The binder covered a patch of β-strands and adjoining loops on an (S)-ureidoglycine aminohydrolase cupin domain-containing protein from Burkholderiales. Charged and polar side chains shared this surface with aromatic and aliphatic ones. All structures and effects on binding described here were computed rather than measured, and may be mistaken.

The target sequence, possibly one domain of the protein, was: MSKLIRIETQDLSRAKSGKPSRPISGNTTYLTLESFTASNDQLSSGVWEATAGSFRSNCAGYVEFCHILEGRCRVVDPDGTSHSFAAGDSFVLPEGFTGHWEVDERVKKVFFIAQTNSSGA

The starting design, an 84-residue minibinder, was: HHHHHDEEDEELEEAIEEFIEELVEALKKIVAELRKAGLGNEEAIMKRFRNAARRLAHVRFGSPDEDIEEIMQKAIKKYRAATQ

Modelled complex:
């Protein structure tokens, strides 16, 4: 029997630390707390924080919905177009997105990730 | 070519080693779960493991990258050695 699942955004004591595999500048670190996984790990959702810095995105094999809770950042398209986001903003990183993030101050987001079957190409 | 940052190299090596251990633990859980459900064939296990590895790589590193397959193979090898 499935029940709704709350996304924990406040108590990050069980969050896992991470860092970008492709940094650009700064010494960005991540905290991620996953509240939801399903469909054999193809779907996941939770909260993520990143400290100031910049790093590349490569959405190979997944699509990501993002909703910013706190802080400010920019996400830059591969063609150089910059999009600014702050608390209350939402956006989608489509499969194959190869832009980058520029985090001005610690940013917190809720995310939903769906893996696709195209990862082998 | 060379990434000779003493502190940065040590952090990366430690992060990769921790990730491999995490993948071994994930693989153990997947095997146990699927075998308990009567679904523990190798193809099903590997499909689940690939999805888990990609999810966990995203958590640790921000995205799966080109060496995720190599890291997965190291974890599989370590898992098999520990369970023989």
């Amino acid at each position: 029997m499935s029940k709704l699942i709350r996304i924990e955004t406040q108590d990050l004591s069980r969050a896992k630390s991470g860092k970008p595999s492709r940094p650009i500048s700064g010494n960005t670190t991540y905290l991620t707390l996953e509240s939801f996984t399903a469909s054999n790990d193809q779907l996941s959702s939770g909260v993520w924080e990143a400290t100031a810095g910049s790093f590349r995105s490569n959405c190979a094999g997944y699509v990501e919905f993002c909703h910013i809770l706190e802080g400010r950042c920019r996400v830059v398209d591969p063609d150089g177009t910059s999009h600014s986001f702050a608390a209350g903003d939402s956006f989608v990183l489509p499969e194959g997105f190869t832009g980058h993030w520029e985090v001005d101050e610690r940013v917190k987001k809720v995310f939903f990730i769906a893996q696709t079957n195209s990862s082998g190409a | 070519h060379h990434h000779h940052h003493d502190e940065e190299d040590e952090e990366l090596e430690e992060a990769i080693e921790e990730f491999i251990e995490e993948l071994v633990e994930a693989l153990k859980k997947i095997v146990a779960e699927l075998r308990k459900a009567g679904l523990g064939n190798e193809e099903a296990i590997m499909k689940r493991f690939r999805n888990a590895a990609r999810r966990l790589a995203h958590v640790r590193f921000g995205s799966p990258d080109e060496d995720i397959e190599e890291i997965m193979q190291k974890a599989i090898k370590k898992y098999r050695a520990a369970t023989q």

The binder's second helix supplied most of the interface. Its Arg48, Asn51 and Arg54 lay by target Asn40, Asp41 and Gln115, while Arg55 formed salt bridges with target Glu34 and Asp41. Further along, binder His58 and Val59 rested on the strands, and the backbone of Arg60 and Phe61 paired with a target loop. Each round modified the reference, the best design up to that point.

In round 1, F61G reduced predicted binding. Binder Phe61, at the end of the second helix, had shared a backbone hydrogen bond with target Ser21. Glycine only grazed that loop, and binder Glu11 lost its salt bridge to target Lys19, although new hydrogen bonds formed nearby. Glycine can make the same backbone bonds as phenylalanine, so the ring may have helped hold the chain in position.

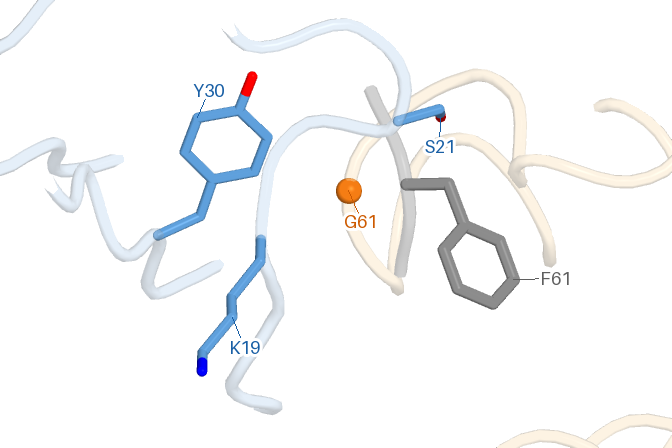
F61G is shown with target Lys19, Ser21 and Tyr30, with the old side chain gray, the new residue orange and the target's residues blue. Dashes in these pictures mark polar contacts in a single prediction; some don't hold up in repeat predictions, and the text doesn't count them.

Round 2 combined N51D and R60P, and the variant ranked far lower. Binder Asn51 had hydrogen-bonded to the backbone of target Asn40, and binder Arg60 to that of target Lys19. The variant could not be placed reliably on the target. Aspartate may have been repelled by target Asp41, and proline, which lacks an amide hydrogen, may have disrupted the helix or its backbone pairing. Neither mutation was tested alone.

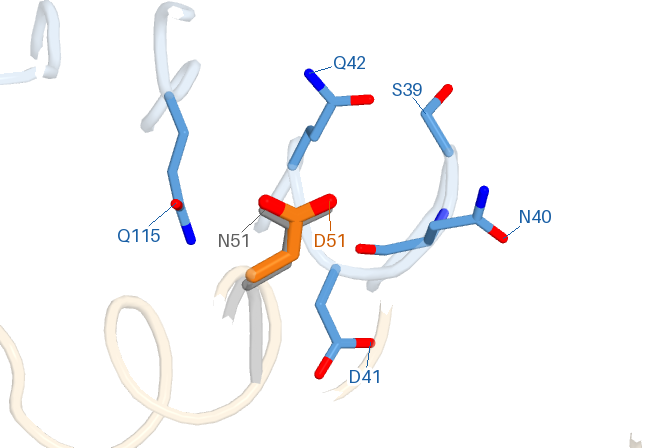
N51D is shown near target Asn40, Asp41 and Gln115, with the variant superimposed on the earlier design's pose.

With E11K and R54H in round 3, predicted binding was essentially unchanged. Binder position 11 gave up its salt bridge with target Lys19, and His54 scarcely reached target Gln115, where arginine had rested. Meanwhile, binder Ser63 gained a hydrogen bond to target Tyr62, and binder Asp65 a salt bridge to target Arg22. The lost contacts were perhaps minor, or offset by these gains.

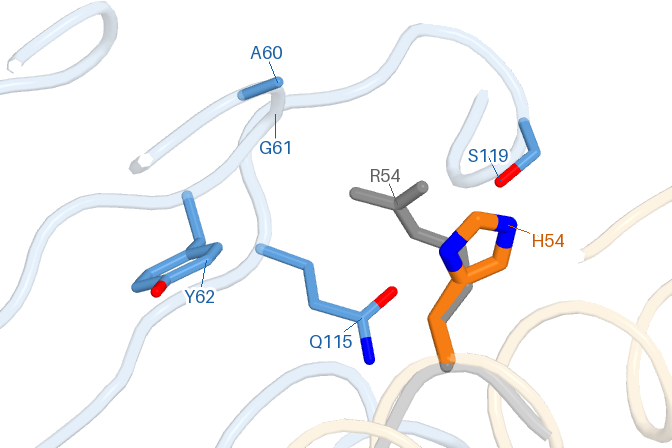
R54H appears beside target Ala60, Tyr62 and Gln115.

Predicted affinity decreased with R55Q in round 4. In the middle of the binder's contact face, Arg55 had lain across target Thr37 and Ser44 while pairing with Glu34 and Asp41. Glutamine hydrogen-bonded to target Glu34, but it is shorter and neutral, and so was probably a poorer match for this acidic patch. New polar contacts elsewhere did not make up the difference.

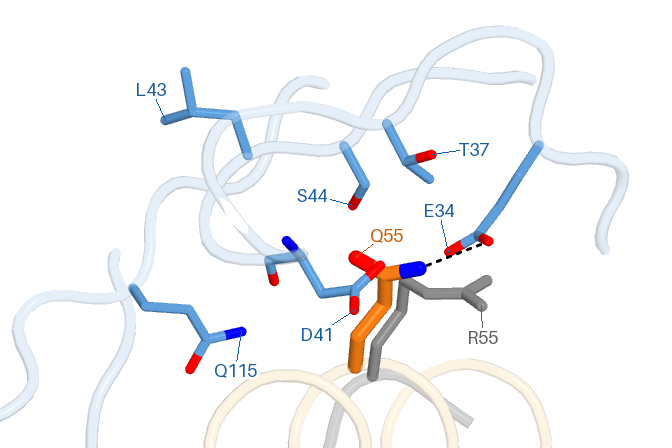
R55Q is drawn with target Glu34, Thr37, Asp41 and Ser44.

Round 5 introduced L56I, which ranked about level with the reference. Although binder position 56 belonged to the second helix, neither isomer made lasting contact with the target, which may explain the tolerance.

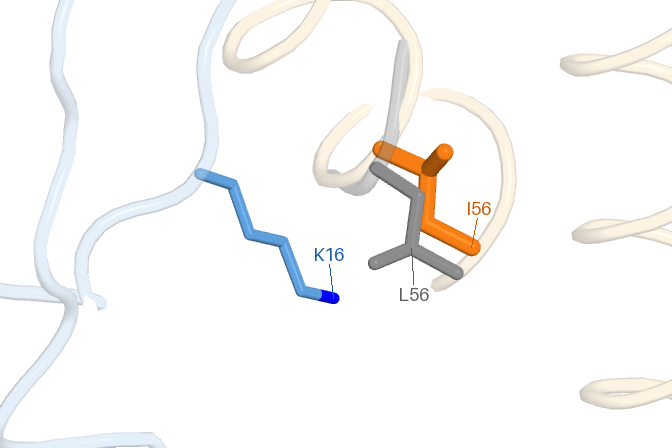
L56I is shown with target Lys16.

In round 6, R55T greatly reduced predicted binding. No dependable model of the complex emerged, so the new contacts could not be read. Threonine is too short to copy arginine's reach, carries no charge to pair with target Glu34 and Asp41, and favors helices less. Any of these could have contributed, and the starting design remained the reference.

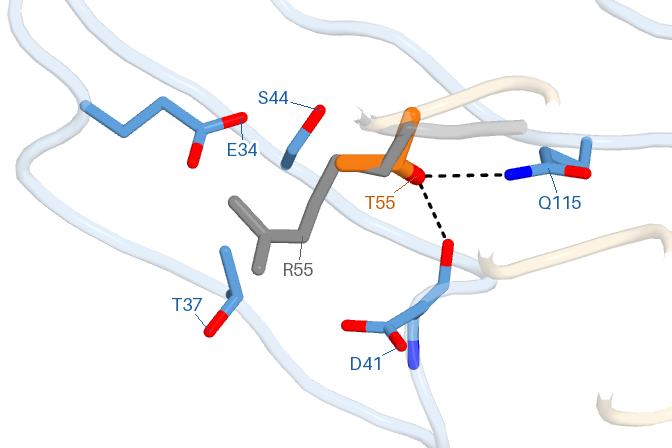
R55T appears with target Glu34, Thr37, Asp41 and Ser44.

Round 7 paired H58Y with E69P, and predicted binding improved. Binder His58 had rested against target Tyr62 and Ile113. Tyrosine kept those contacts, extended to target Phe111, and hydrogen-bonded to target Glu64 and Lys109. Binder position 69, in the third helix, had no persistent target contact before or after. Fuller coverage of the hydrophobic patch was thus a plausible cause, though an effect of the proline could not be excluded. Both mutations were carried into the new reference.

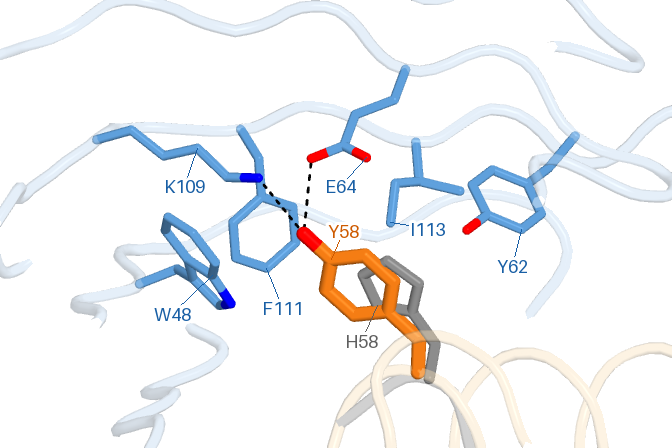
H58Y is shown among target Tyr62, Glu64, Lys109, Phe111 and Ile113.

Y58F and D65S, in round 8, left predicted affinity about the same. Binder Phe58 still lay against target Phe111 and Ile113, but lacked the hydroxyl and its hydrogen bonds. In the binder's loop, Ser65 lost the bonds that aspartate had made to target Ser21 and Arg22. These polar contacts appeared dispensable, unless the mutations had opposing effects. The reference kept Tyr58 and Asp65.

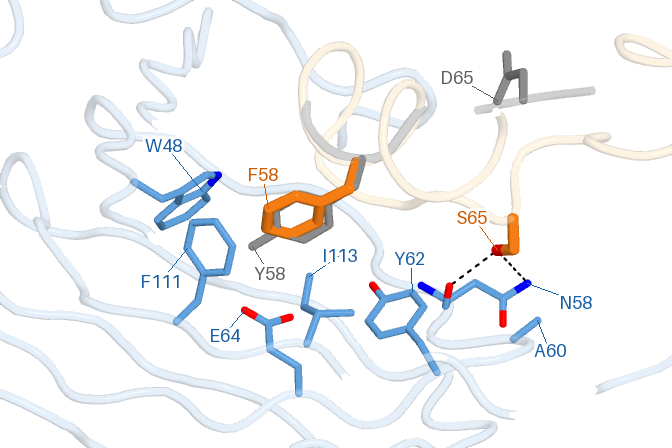
Y58F and D65S are drawn with target Asn58, Tyr62, Glu64, Phe111 and Ile113.

The R55H variant of round 9 ranked lower. Histidine hydrogen-bonded to target Glu34 and Asp41 in place of arginine's salt bridges, and binder Val59 lost touch with target Glu34. Because histidine is mostly uncharged at neutral pH, the result suggested, as glutamine had, that hydrogen bonding could not replace a long, positive side chain here.

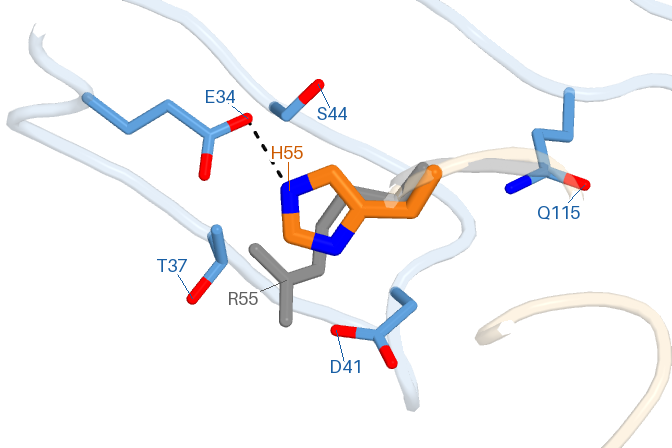
R55H is shown beside target Glu34, Thr37, Asp41 and Ser44.

Round 10 brought V59M and F61T, and predicted affinity decreased sharply. Binder Val59 had fitted against target Lys16, Thr32 and Glu34, whereas methionine no longer met Thr32. Binder Thr61 still touched target Ser21, but binder Arg55 slipped off target Ser44. These modest shifts did not explain so large a loss, and the two mutations' effects could not be separated.

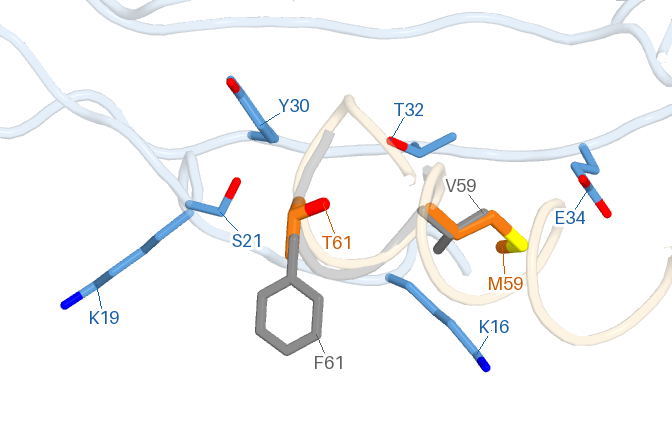
V59M and F61T appear with target Lys16, Ser21, Tyr30, Thr32 and Glu34.

Predicted binding was effectively unchanged by R48T in round 11. Binder Arg48 had hydrogen-bonded to target Asn40, which the shorter threonine only brushed. Elsewhere, one hydrogen bond was traded for another. Unlike binder Arg55, this arginine at the edge of the interface seemed replaceable.

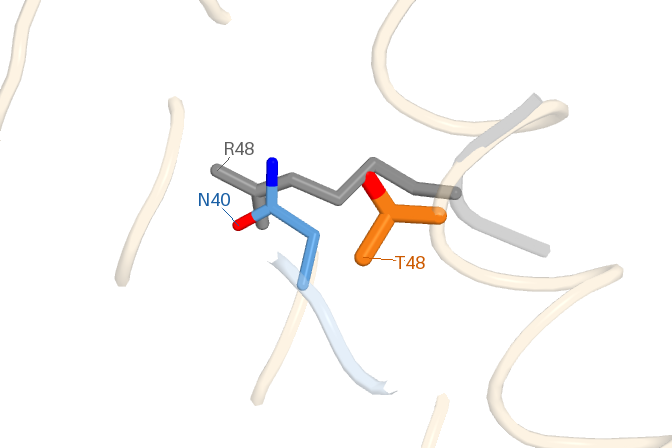
R48T is drawn next to target Asn40.

In round 12, the combination of A52H and F61D ranked far lower. Binder His52 gained a hydrogen bond to target Asp41, which alanine had hardly reached, and binder Asp61 stayed against target Ser21. Binder Ser63 lost its bond to the backbone of target Asn58, but that had also happened without penalty in round 11. The contacts therefore explained little, although histidine's bulk or the exchange of a hydrophobic ring for a charge might have been costly.

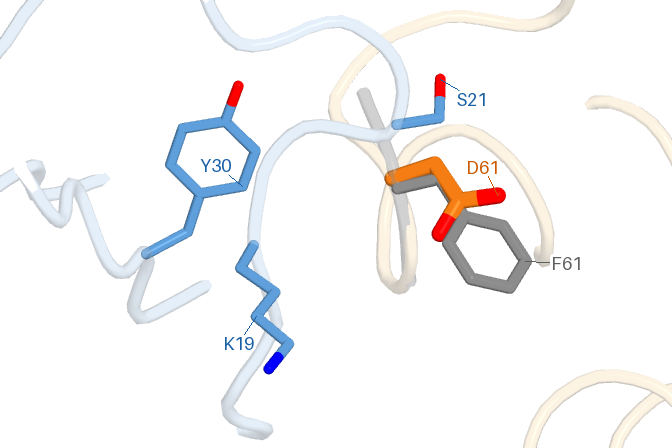
F61D is shown with target Lys19, Ser21 and Tyr30.

Round 13 changed the same positions with A52S and F61S, and predicted binding was reduced. Again binder residue 52 hydrogen-bonded to target Asp41, and residue 61 remained against target Ser21. Every variant lacking Phe61 had now ranked lower, consistent with a role for the ring in supporting the helix end, though only F61G had isolated that position.

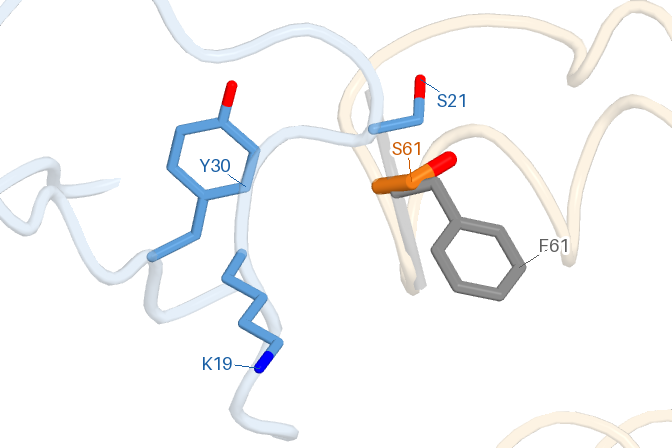
F61S appears beside target Lys19, Ser21 and Tyr30.

P64Y, in round 14, made no appreciable difference to predicted affinity. In the reference, this binder loop proline had only skimmed target Ser21. Tyrosine leaned on target Ala60 and formed a backbone hydrogen bond to target Asn58, while binder Ser63 lost its own bond to that residue. The loop seemed to have exchanged one hold for another of similar value.

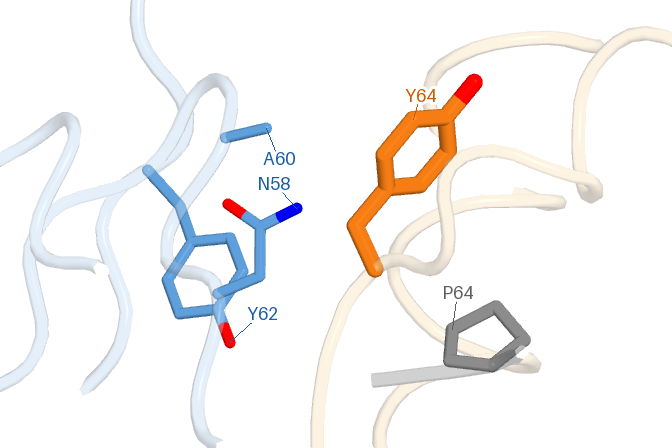
P64Y is shown with target Asn58, Ala60 and Tyr62, with the old binder superimposed on the new pose.

In round 15, Y58I increased predicted affinity. Binder Ile58 retained contact with target Tyr62 but gave up tyrosine's other contacts, including the hydrogen bonds to target Glu64 and Lys109. Along the helix, binder Arg48 gained a salt bridge with target Asp41, Ala52 settled against the same residue, and Arg54 bonded to the backbone of target Ala60, while some other contacts lapsed. A compact hydrophobic side chain may have let the helix seat better without burying polar groups. This variant became the reference.

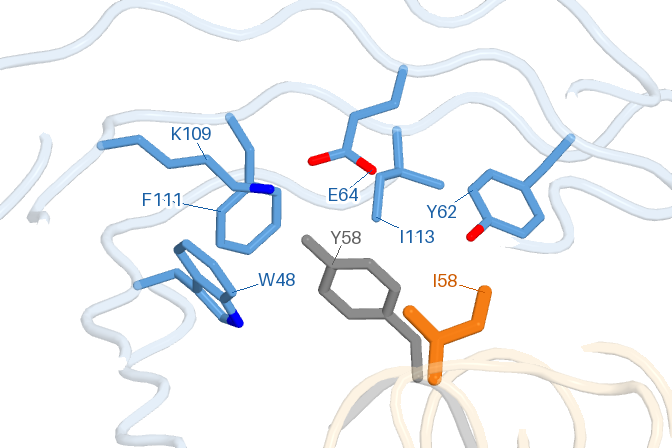
Y58I is drawn among target Trp48, Tyr62, Glu64, Lys109, Phe111 and Ile113.

Round 16 introduced D67R and K78R, and the ranking was about the same. Neither binder position, in the loop and third helix respectively, held a stable contact with the target before or after, which probably explained why even a charge reversal was tolerated. The mutations were not kept.

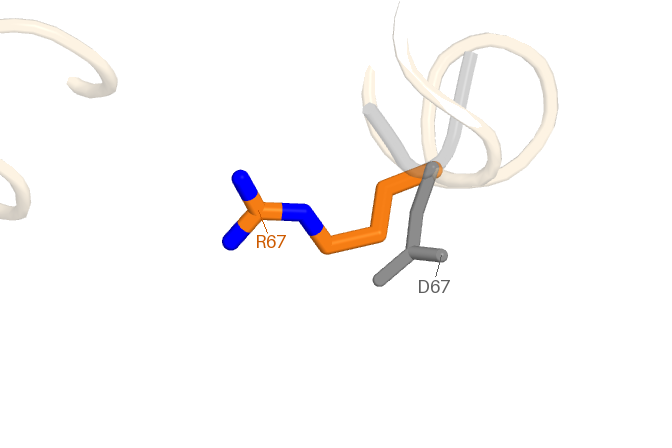
D67R is shown with no target residue near enough to draw.

The best design was therefore that of round 15, which differed from the start by H58I and E69P. It ranked far higher than the starting design, and its interface was predicted with confidence.

Its sequence was: HHHHHDEEDEELEEAIEEFIEELVEALKKIVAELRKAGLGNEEAIMKRFRNAARRLAIVRFGSPDEDIPEIMQKAIKKYRAATQ

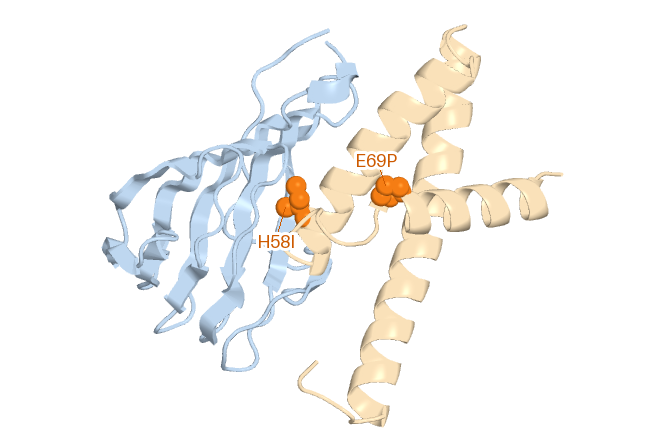
The whole final complex is shown with the target pale blue, the binder pale orange and the side chains that differ from the start as orange spheres.

Against this target, the predictions favored a helix with arginine at binder position 55, long and positive enough to pair with target Glu34 and Asp41. At binder position 58 they favored a hydrophobic side chain against target Tyr62, with isoleucine ranking above tyrosine despite its sparser contacts. They also favored keeping binder Phe61, where the backbone paired with target Ser21. Binder Asn51, Val59 and Arg60 seemed worth preserving as a neutral hydrogen-bonding residue, a compact nonpolar one and a backbone partner, although each was changed only alongside another mutation. Binder positions 11, 48, 54, 56, 64, 65, 67 and 78 tolerated the substitutions tried, and the contribution of Pro69 remained unresolved. The changes to avoid, as modelled, were shorter, uncharged residues at binder position 55, small or polar ones at 61 and, less certainly, an acid at 51 or a proline at 60.